# Side-chain requirements for a nanobody against a bacterial heme-binding protein

The site on this heme-binding protein from Pseudomonadota posed a problem of mixed chemistry. Its largely helical surface placed tryptophan, phenylalanine, leucine and methionine beside arginine and aspartate, so a binder had to cover nonpolar groups while leaving nearby charges a partner or access to water. All structures and binding outcomes described here were computed, and none was tested by experiment.

Target sequence: MAERLGLTEARKVVDAMLAAAAERGLVMAAAVVDAGGDLIHLSRMDGGSALNARMSHNKAYTAVKWRRDTKVLKERLFDMGLGEERRDIAWFGDPMYTPVWGGILLKSAAGEVLGALGESGGTPEQDQEIGRVGARVFAEL

Starting nanobody (VHH): QLQLVESGGGLVQAGGSMRLSCAASRNIIIDVGGWHRQAPGKQRELVAKIYKTRTYYADSVKGRFTISRDNTKNTVYLQMNSLKVEDTAVYYCAAFNMRDVETYWGQGTQVTVSS

Here is the predicted structure of the unmutated complex.
Amino acid sequence: MAERLGLTEARKVVDAMLAAAAERGLVMAAAVVDAGGDLIHLSRMDGGSALNARMSHNKAYTAVKWRRDTKVLKERLFDMGLGEERRDIAWFGDPMYTPVWGGILLKSAAGEVLGALGESGGTPEQDQEIGRVGARVFAEL
Amino acid sequence: QLQLVESGGGLVQAGGSMRLSCAASRNIIIDVGGWHRQAPGKQRELVAKIYKTRTYYADSVKGRFTISRDNTKNTVYLQMNSLKVEDTAVYYCAAFNMRDVETYWGQGTQVTVSS
């Protein structure tokens, strides 16, 4: 049962996500940030782009800063009339904000946000599925 | 339940001015404040919104309408000048709260511009 999120935990989460990506024929990068949104660990598969790496970090960062999985955030920005034909996220002035599926909060058993994971390299649905693998691994630590 | 209250609507002659106010309860932080309107038979449209110093206006009102806010009163304003008959609509206040990741809506206030 995970009560902390440090380098050891972050490596395990990222390794599991990239292994799951490899099993599905995906080339990805994945990252974990702490509760402040600061990077703990990032790995990029061979063949993964620098954009994948940046997006994986940004998705994790965004999830922590907004205290919502990025899938939920995207839906709520869209549903609120703030995001349809506008780049409403840019209004908030943080260039790292990336409300694209694949950023998932990492919480303690008591529900405290310890950080987040993020990954990039597939479709939004594939990124989210891989992220759920990482979240499950974290919950079992 | 009733978390945003619009006021200031009513009847005004074309060319006139009117100021709408939207007060939020102290339990709602207005991060992005906004005004939408819905004319009879039309879809609701965004009129103006404000976040910190950044503003947006629909082309149809640009130069005539000004959105502003007073954080000490938790209130957003829409100053409407040079009003046209085409501005006749129900005006709705909207407030987006970043912590809740939610948009809150007022009940609407009628603005009628007569020729």

Numbering runs sequentially along each chain and follows no antibody scheme. Every residue named from 65 to 92 is the target's, and all others are the binder's. Each variant was made from, and compared with, the working design, meaning the best design up to that point.

## CDR3 beside the target's arginines

The edit Thr103Val replaced a threonine in the binder's third loop, CDR3, that rested against target Met80. With Thr103Val, the modelled complex seemed more tightly bound, and the edit was kept. Valine touched Arg76 as well as Met80, while binder Glu102 gained a salt bridge to Arg68 and contact with Arg76, and Val32 reached Leu82. Exchanging a hydroxyl for a methyl probably suited the methionine and the aliphatic stem of the arginine.

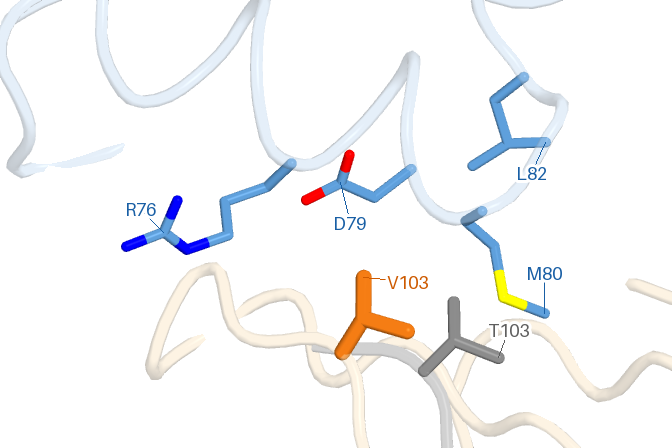
Thr103Val is shown with the old side chain in gray, the new one in orange, and target Arg76, Asp79, Met80 and Leu82 in blue. The close-ups each come from a single predicted structure, whose polar contacts are dashed; the text goes by what most predictions agree on, which may be fewer bonds.

Glu102Asp shortened the neighboring acid, which paired with both Arg68 and Arg76. Computed against the working design, the outcome was negative for binding, and glutamate stayed. Aspartate retained only the Arg76 salt bridge, which suggested that the extra methylene was needed to reach both charges.

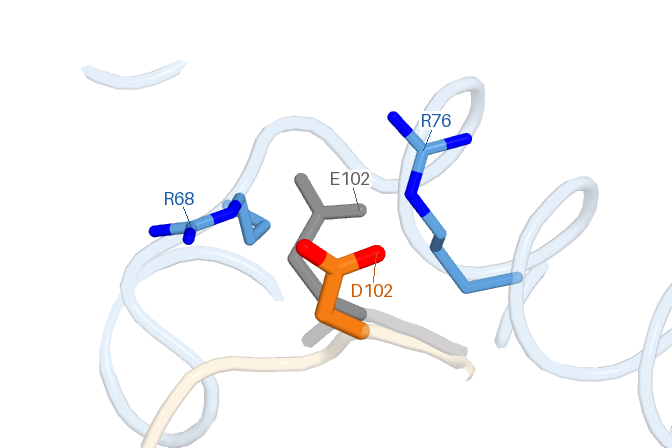
Glu102Asp is shown with target Arg68 and Arg76.

## CDR1 and CDR2 around target Trp91

Val32Phe+Lys49Ser altered two loops. In CDR1, Val32 lay against Met80, Leu82 and Phe92. In CDR2, Lys49 formed a salt bridge with Asp88, hydrogen-bonded to the Gly81 backbone, and touched Leu82 and Trp91. Predicted binding went down sharply with this pair, which was dropped. The variant could not be placed reliably on the target. Crowding by the ring, loss of the lysine's polar bonds, or both could have been responsible.

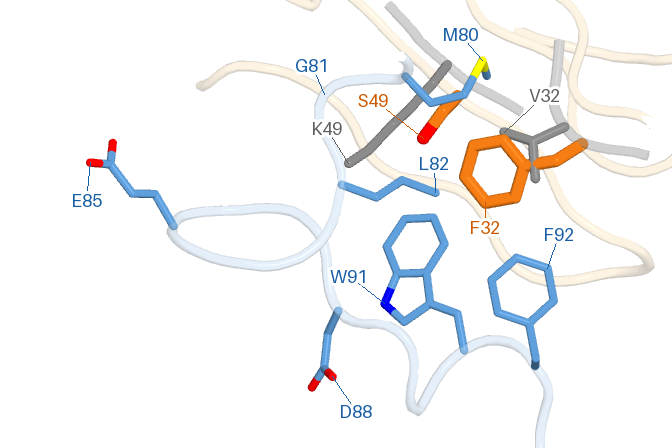
Val32Phe+Lys49Ser is shown with target Met80, Gly81, Leu82, Asp88, Trp91 and Phe92.

Tyr56Asn put a small amide in place of a CDR2 ring that leaned on Trp91. For this variant, the expected strength of binding grew, and Asn56 was carried forward. Asparagine touched the same tryptophan, so the contacts did not explain the gain.

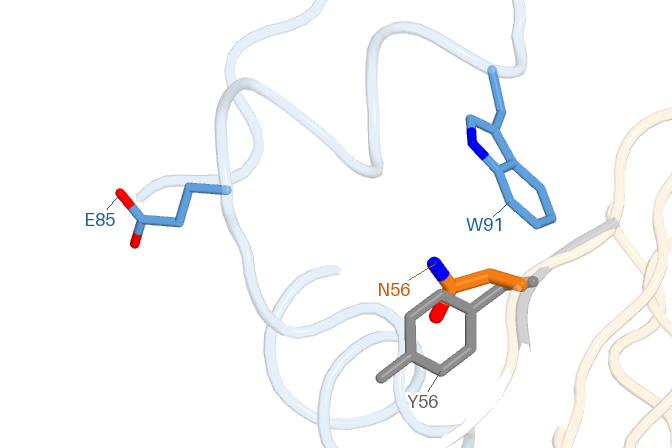
Tyr56Asn is shown with target Glu85 and Trp91.

Tyr51Phe+Arg54Lys changed two more CDR2 residues: Tyr51 had contacted Trp91 and Phe92, and Arg54 had contacted Trp91. With these edits, the complex seemed more tightly bound in the prediction, and both entered the working design. Phe51 kept both aromatic partners, while Lys54 stayed against Trp91 and added a hydrogen bond to its backbone. Either that bond or the less polar ring may have helped, but neither edit was tested alone.

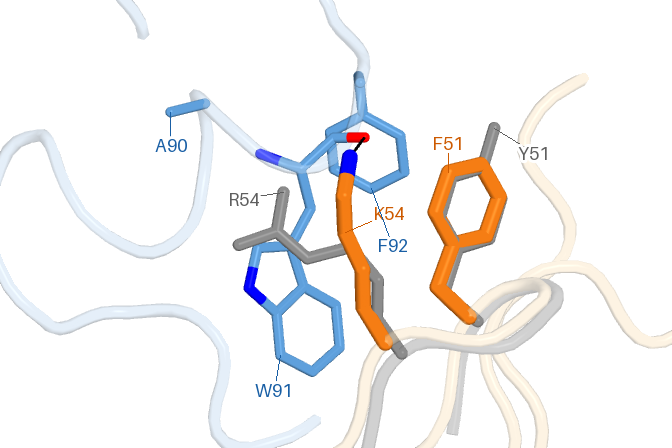
Tyr51Phe+Arg54Lys is shown with target Ala90, Trp91 and Phe92.

## The binder's aromatic contacts

Phe96Val removed a CDR3 ring that lay among Trp66, Arg76, Leu77, Met80 and Phe92. Relative to the working design, the computed outcome was strongly negative for binding, and Phe96 was retained. No dependable binding geometry emerged. Valine, although nonpolar, was probably too short to span this patch.

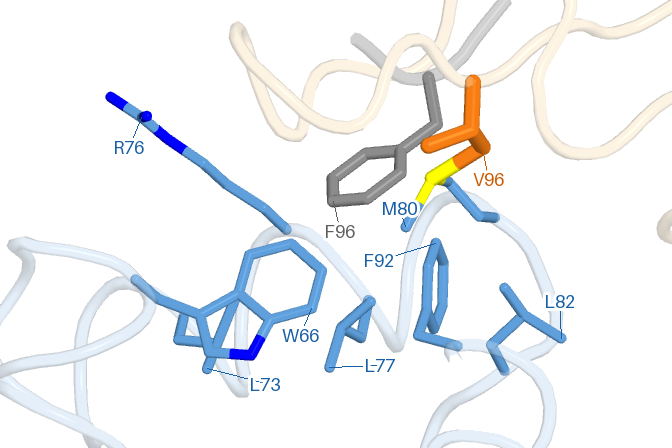
Phe96Val is shown with target Trp66, Arg76, Leu77, Met80 and Phe92.

Ile50Phe+Phe51His changed a CDR2 residue that only grazed Trp91 and the adjacent ring, which met Trp91 and Phe92. Modelled binding fell steeply with these edits, and neither was kept. Phe50 remained marginal to the interface, and His51 held both contacts and hydrogen-bonded to the Trp91 backbone. In CDR3, however, Phe96 lost Arg76 and Glu102 lost its bridge to Arg68. The more polar ring at 51 or the added bulk at 50 may have shifted the binder.

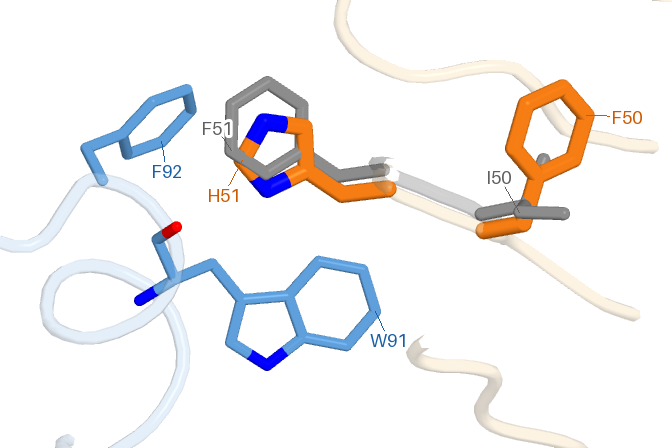
Ile50Phe+Phe51His is shown with target Trp91 and Phe92.

## The CDR3 backbone at target Arg68

Asp100Gln neutralized and lengthened a residue that engaged Arg68 through a backbone hydrogen bond. For this variant, the predicted strength of binding persisted at about the same level, and the working design kept Asp100. Glutamine made the same bond, consistent with a contact that did not depend on the side chain. Binder Phe96 lost its contact with Arg76 at no evident cost.

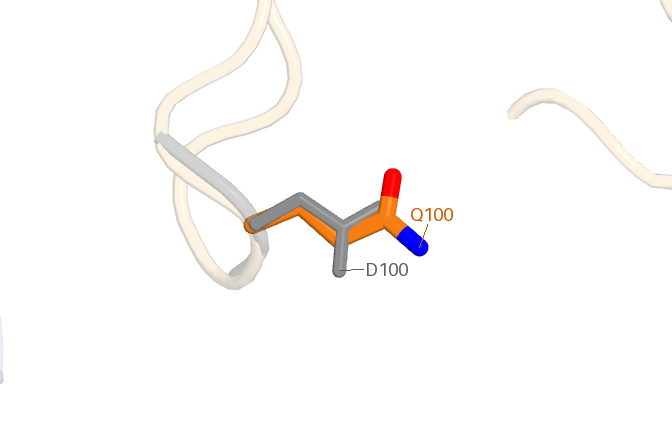
Asp100Gln is shown with no target residue near enough to be drawn.

## The surface around target Met80

Val32Ile added one carbon to the CDR1 side chain that touched Met80, Leu82 and Phe92. With Val32Ile, the modelled complex seemed far more loosely bound, and valine stayed. Isoleucine kept Met80 and Phe92 but lost Leu82. Two binder framework residues also disengaged: His36 lost its hydrogen bond to the Met80 backbone, and Leu46 its contact with Gly81. Even this small enlargement may have wedged the surfaces apart.

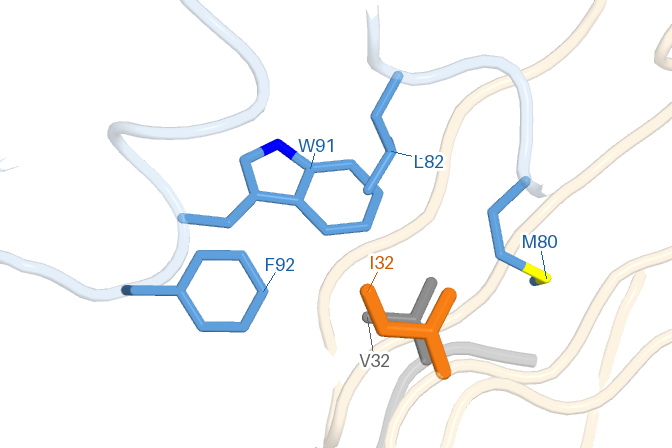
Val32Ile is shown with target Met80, Leu82, Trp91 and Phe92.

Ala94His introduced a ring at the base of CDR3, where alanine touched Met80. The computed comparison with the working design was strongly negative for binding, and the edit was set aside. The variant's position on the target was uncertain. A space suited to a methyl group plausibly had no room for an imidazole.

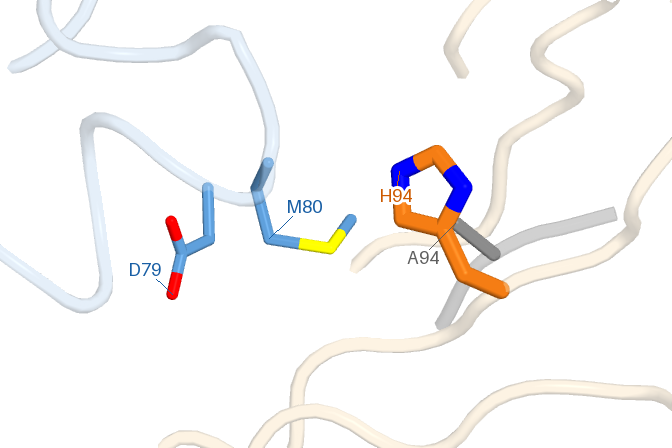
Ala94His is shown with target Asp79 and Met80.

Phe96Asn substituted an amide for the ring that contacted Trp66, Arg76, Leu77, Met80 and Phe92. Expected binding went down markedly with this edit, so it was rejected. No trustworthy arrangement of the complex was obtained. Together with Phe96Val, the result suggested that smaller residues, polar or not, could not supply the ring's broad surface.

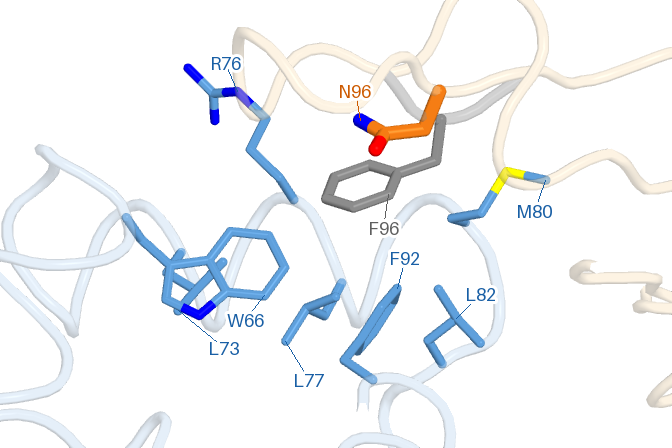
Phe96Asn, superimposed on the working design's pose, is shown with target Trp66, Arg76, Leu77, Met80 and Phe92.

## CDR2 and the base of CDR3

Ile50Tyr placed a phenol where isoleucine made only glancing contact with Trp91. For this variant, the computed strength of binding shrank greatly, and Ile50 remained. The complex was too uncertain to assign contacts. Since isoleucine had scarcely met the target, its role may have been to support the shape of CDR2.

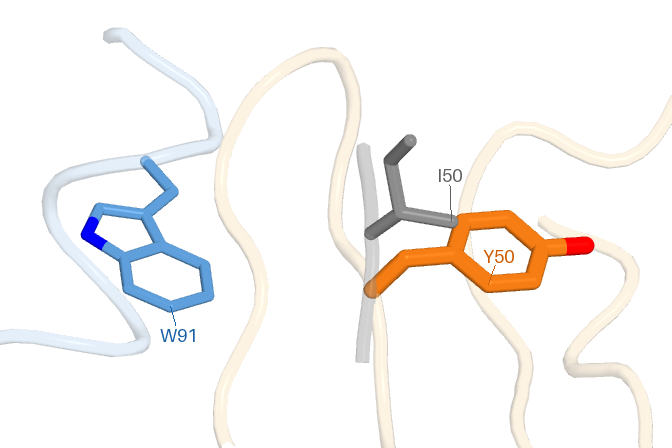
Ile50Tyr is shown with target Trp91.

Lys54Ile replaced the lysine that lay along Trp91 and hydrogen-bonded to its backbone. With Lys54Ile, the predicted complex seemed more loosely bound, and lysine was kept. Isoleucine still touched Trp91, but the hydrogen bond disappeared, as did the contact of Phe96 with Arg76. The bond was the likelier cause, because Asp100Gln had shed the same Phe96 contact without apparent penalty.

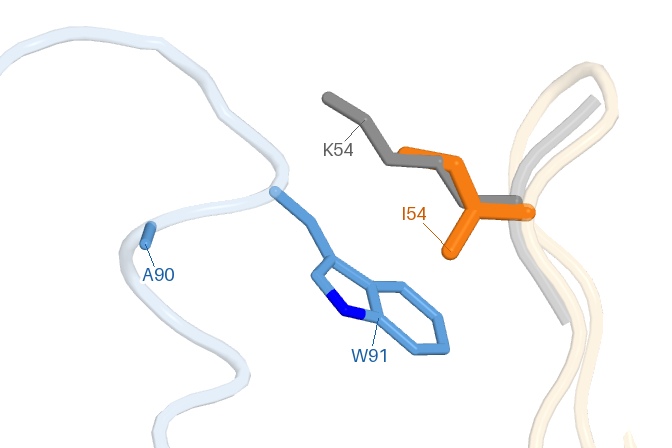
Lys54Ile is shown with target Ala90 and Trp91.

Thr55Phe+Ala94Met enlarged both a CDR2 residue that brushed Trp91 and the alanine beside Met80. Against the working design, the modelled outcome was heavily negative for binding, and both edits were discarded. Phe55 still hardly met Trp91 and Met94 still touched Met80, but Val32 lost Leu82 and Phe96 lost Leu77. Crowding at 94 would agree with Ala94His, although an effect of Phe55 could not be excluded.

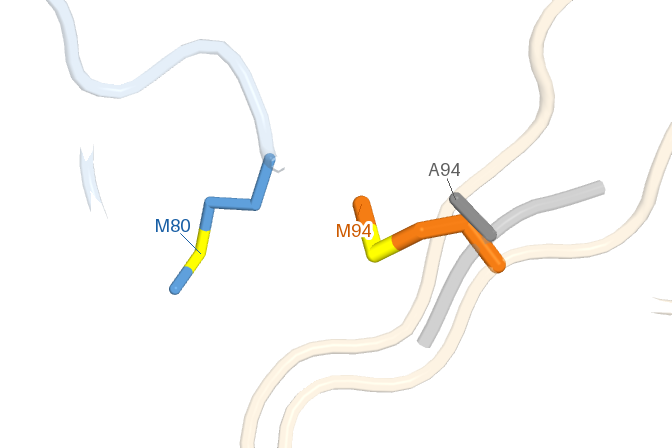
Ala94Met is shown with target Met80.

## CDR3 beside target Trp66

Val101Tyr enlarged a CDR3 residue surrounded by Trp66, Arg68, Leu73 and Arg76. Predicted binding dropped a long way with this edit, and Val101 was retained. The nanobody had no well-defined placement, possibly because tyrosine overfilled the space between those target side chains.

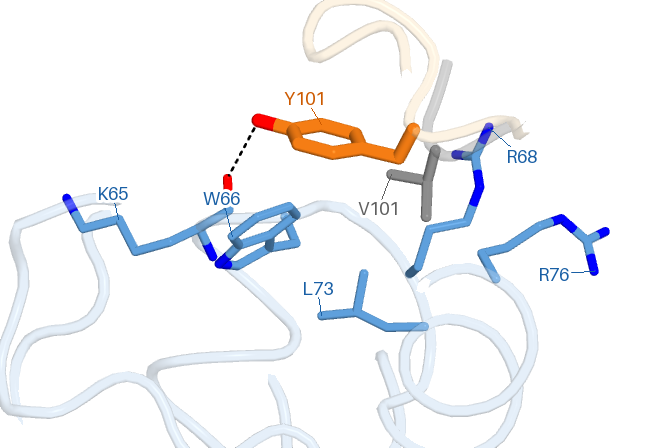
Val101Tyr is shown with target Lys65, Trp66, Arg68, Leu73 and Arg76.

## Contacts with target Phe92

Ile50Leu+Phe51Leu put leucine at the position that skimmed Trp91 and at the one that rested on Trp91 and Phe92. For this variant, the expected strength of binding shrank severely, and the pair was not adopted. Both leucines kept their predecessors' contacts, yet the framework links from His36 to Met80 and from Leu46 to Gly81 were lost. A change in side-chain shape at either position may have tilted the binder.

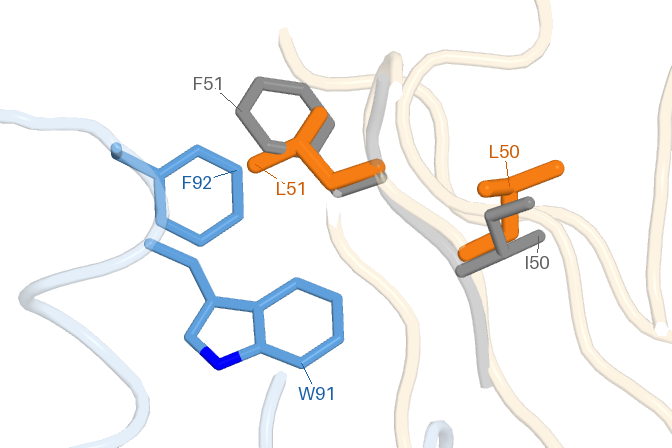
Ile50Leu+Phe51Leu is shown with target Trp91 and Phe92.

Val32Tyr brought an aromatic ring to the CDR1 position adjoining Met80, Leu82 and Phe92. With Val32Tyr, the computed complex seemed much more loosely bound, and the working design was unchanged. No binding mode could be assigned with confidence. As with isoleucine and the variant containing Phe32, lack of space was a likely reason.

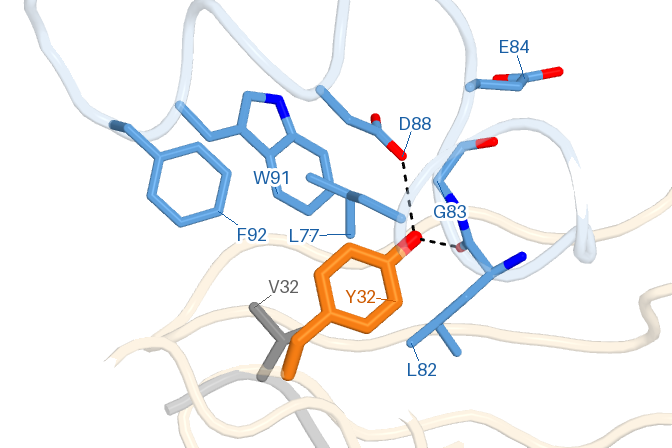
Val32Tyr is shown with target Leu77, Leu82, Asp88, Trp91 and Phe92.

## The salt bridges

Lys49Phe+Glu102Gln removed two binder charges. Lys49 had paired with Asp88, bonded to the Gly81 backbone and touched Leu82 and Trp91, while Glu102 had bridged Arg68 and Arg76. Computed against the working design, the outcome was strongly negative for binding, and neither edit was kept. Phe49 lay against Leu82, Asp88 and Trp91 without polar bonds, Gln102 made only a hydrogen bond to Arg76, and Leu46 lost Gly81. The missing charge pairs probably mattered, though the cost could not be divided between the edits.

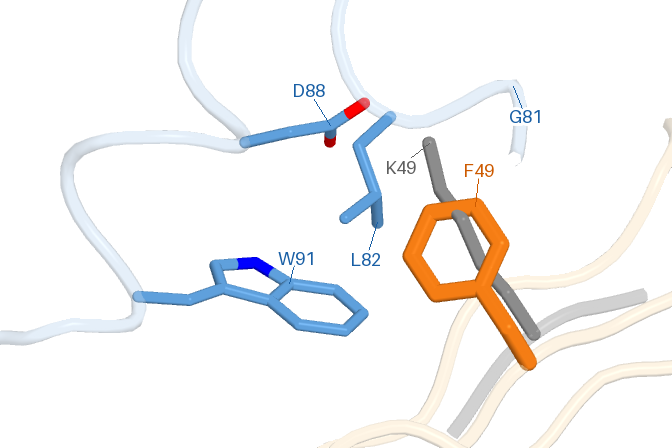
Lys49Phe is shown with target Gly81, Leu82, Asp88 and Trp91.

## The whole interface

The best design carried Tyr51Phe+Arg54Lys+Tyr56Asn+Thr103Val. It ranked far above the starting nanobody in predicted binding, and its interface was modelled with moderate confidence.

Final sequence: QLQLVESGGGLVQAGGSMRLSCAASRNIIIDVGGWHRQAPGKQRELVAKIFKTKTNYADSVKGRFTISRDNTKNTVYLQMNSLKVEDTAVYYCAAFNMRDVEVYWGQGTQVTVSS

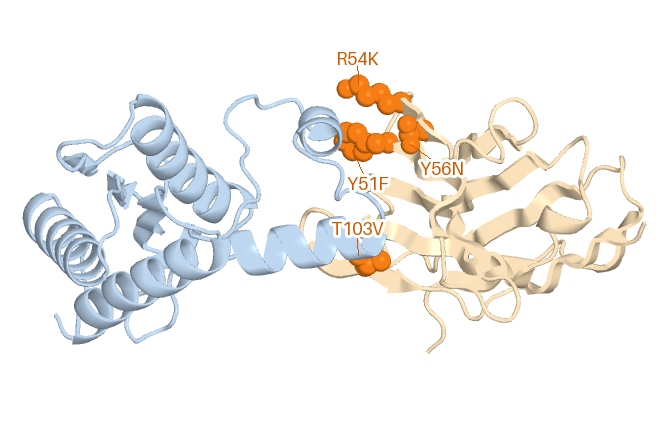
The final complex is shown with the target in pale blue, the binder in pale orange, and side chains that differ from the start as orange spheres.

The predictions favored a closely fitted nonpolar center. Binder Phe96 spanned the patch formed by target Trp66, Leu77, Met80 and Phe92, with Met98, which was never varied, also on Trp66 and Phe92. Compact side chains were preferred around it: valine at 32, 101 and 103, and alanine at 94. Along target Trp91, the favored combination was Phe51, a hydrogen-bonding Lys54 and the small Asn56, with Ile50 left in place.

Around that center, the predictions favored complementary charges with enough reach, namely Lys49 for target Asp88 and Glu102 for target Arg68 and Arg76, whereas position 100 accepted either aspartate or glutamine. They argued against added bulk at 32, 94 or 101, a smaller residue at 96, an aromatic ring at 50, and changes that broke the salt bridges or drew framework His36 and Leu46 away from target Met80 and Gly81.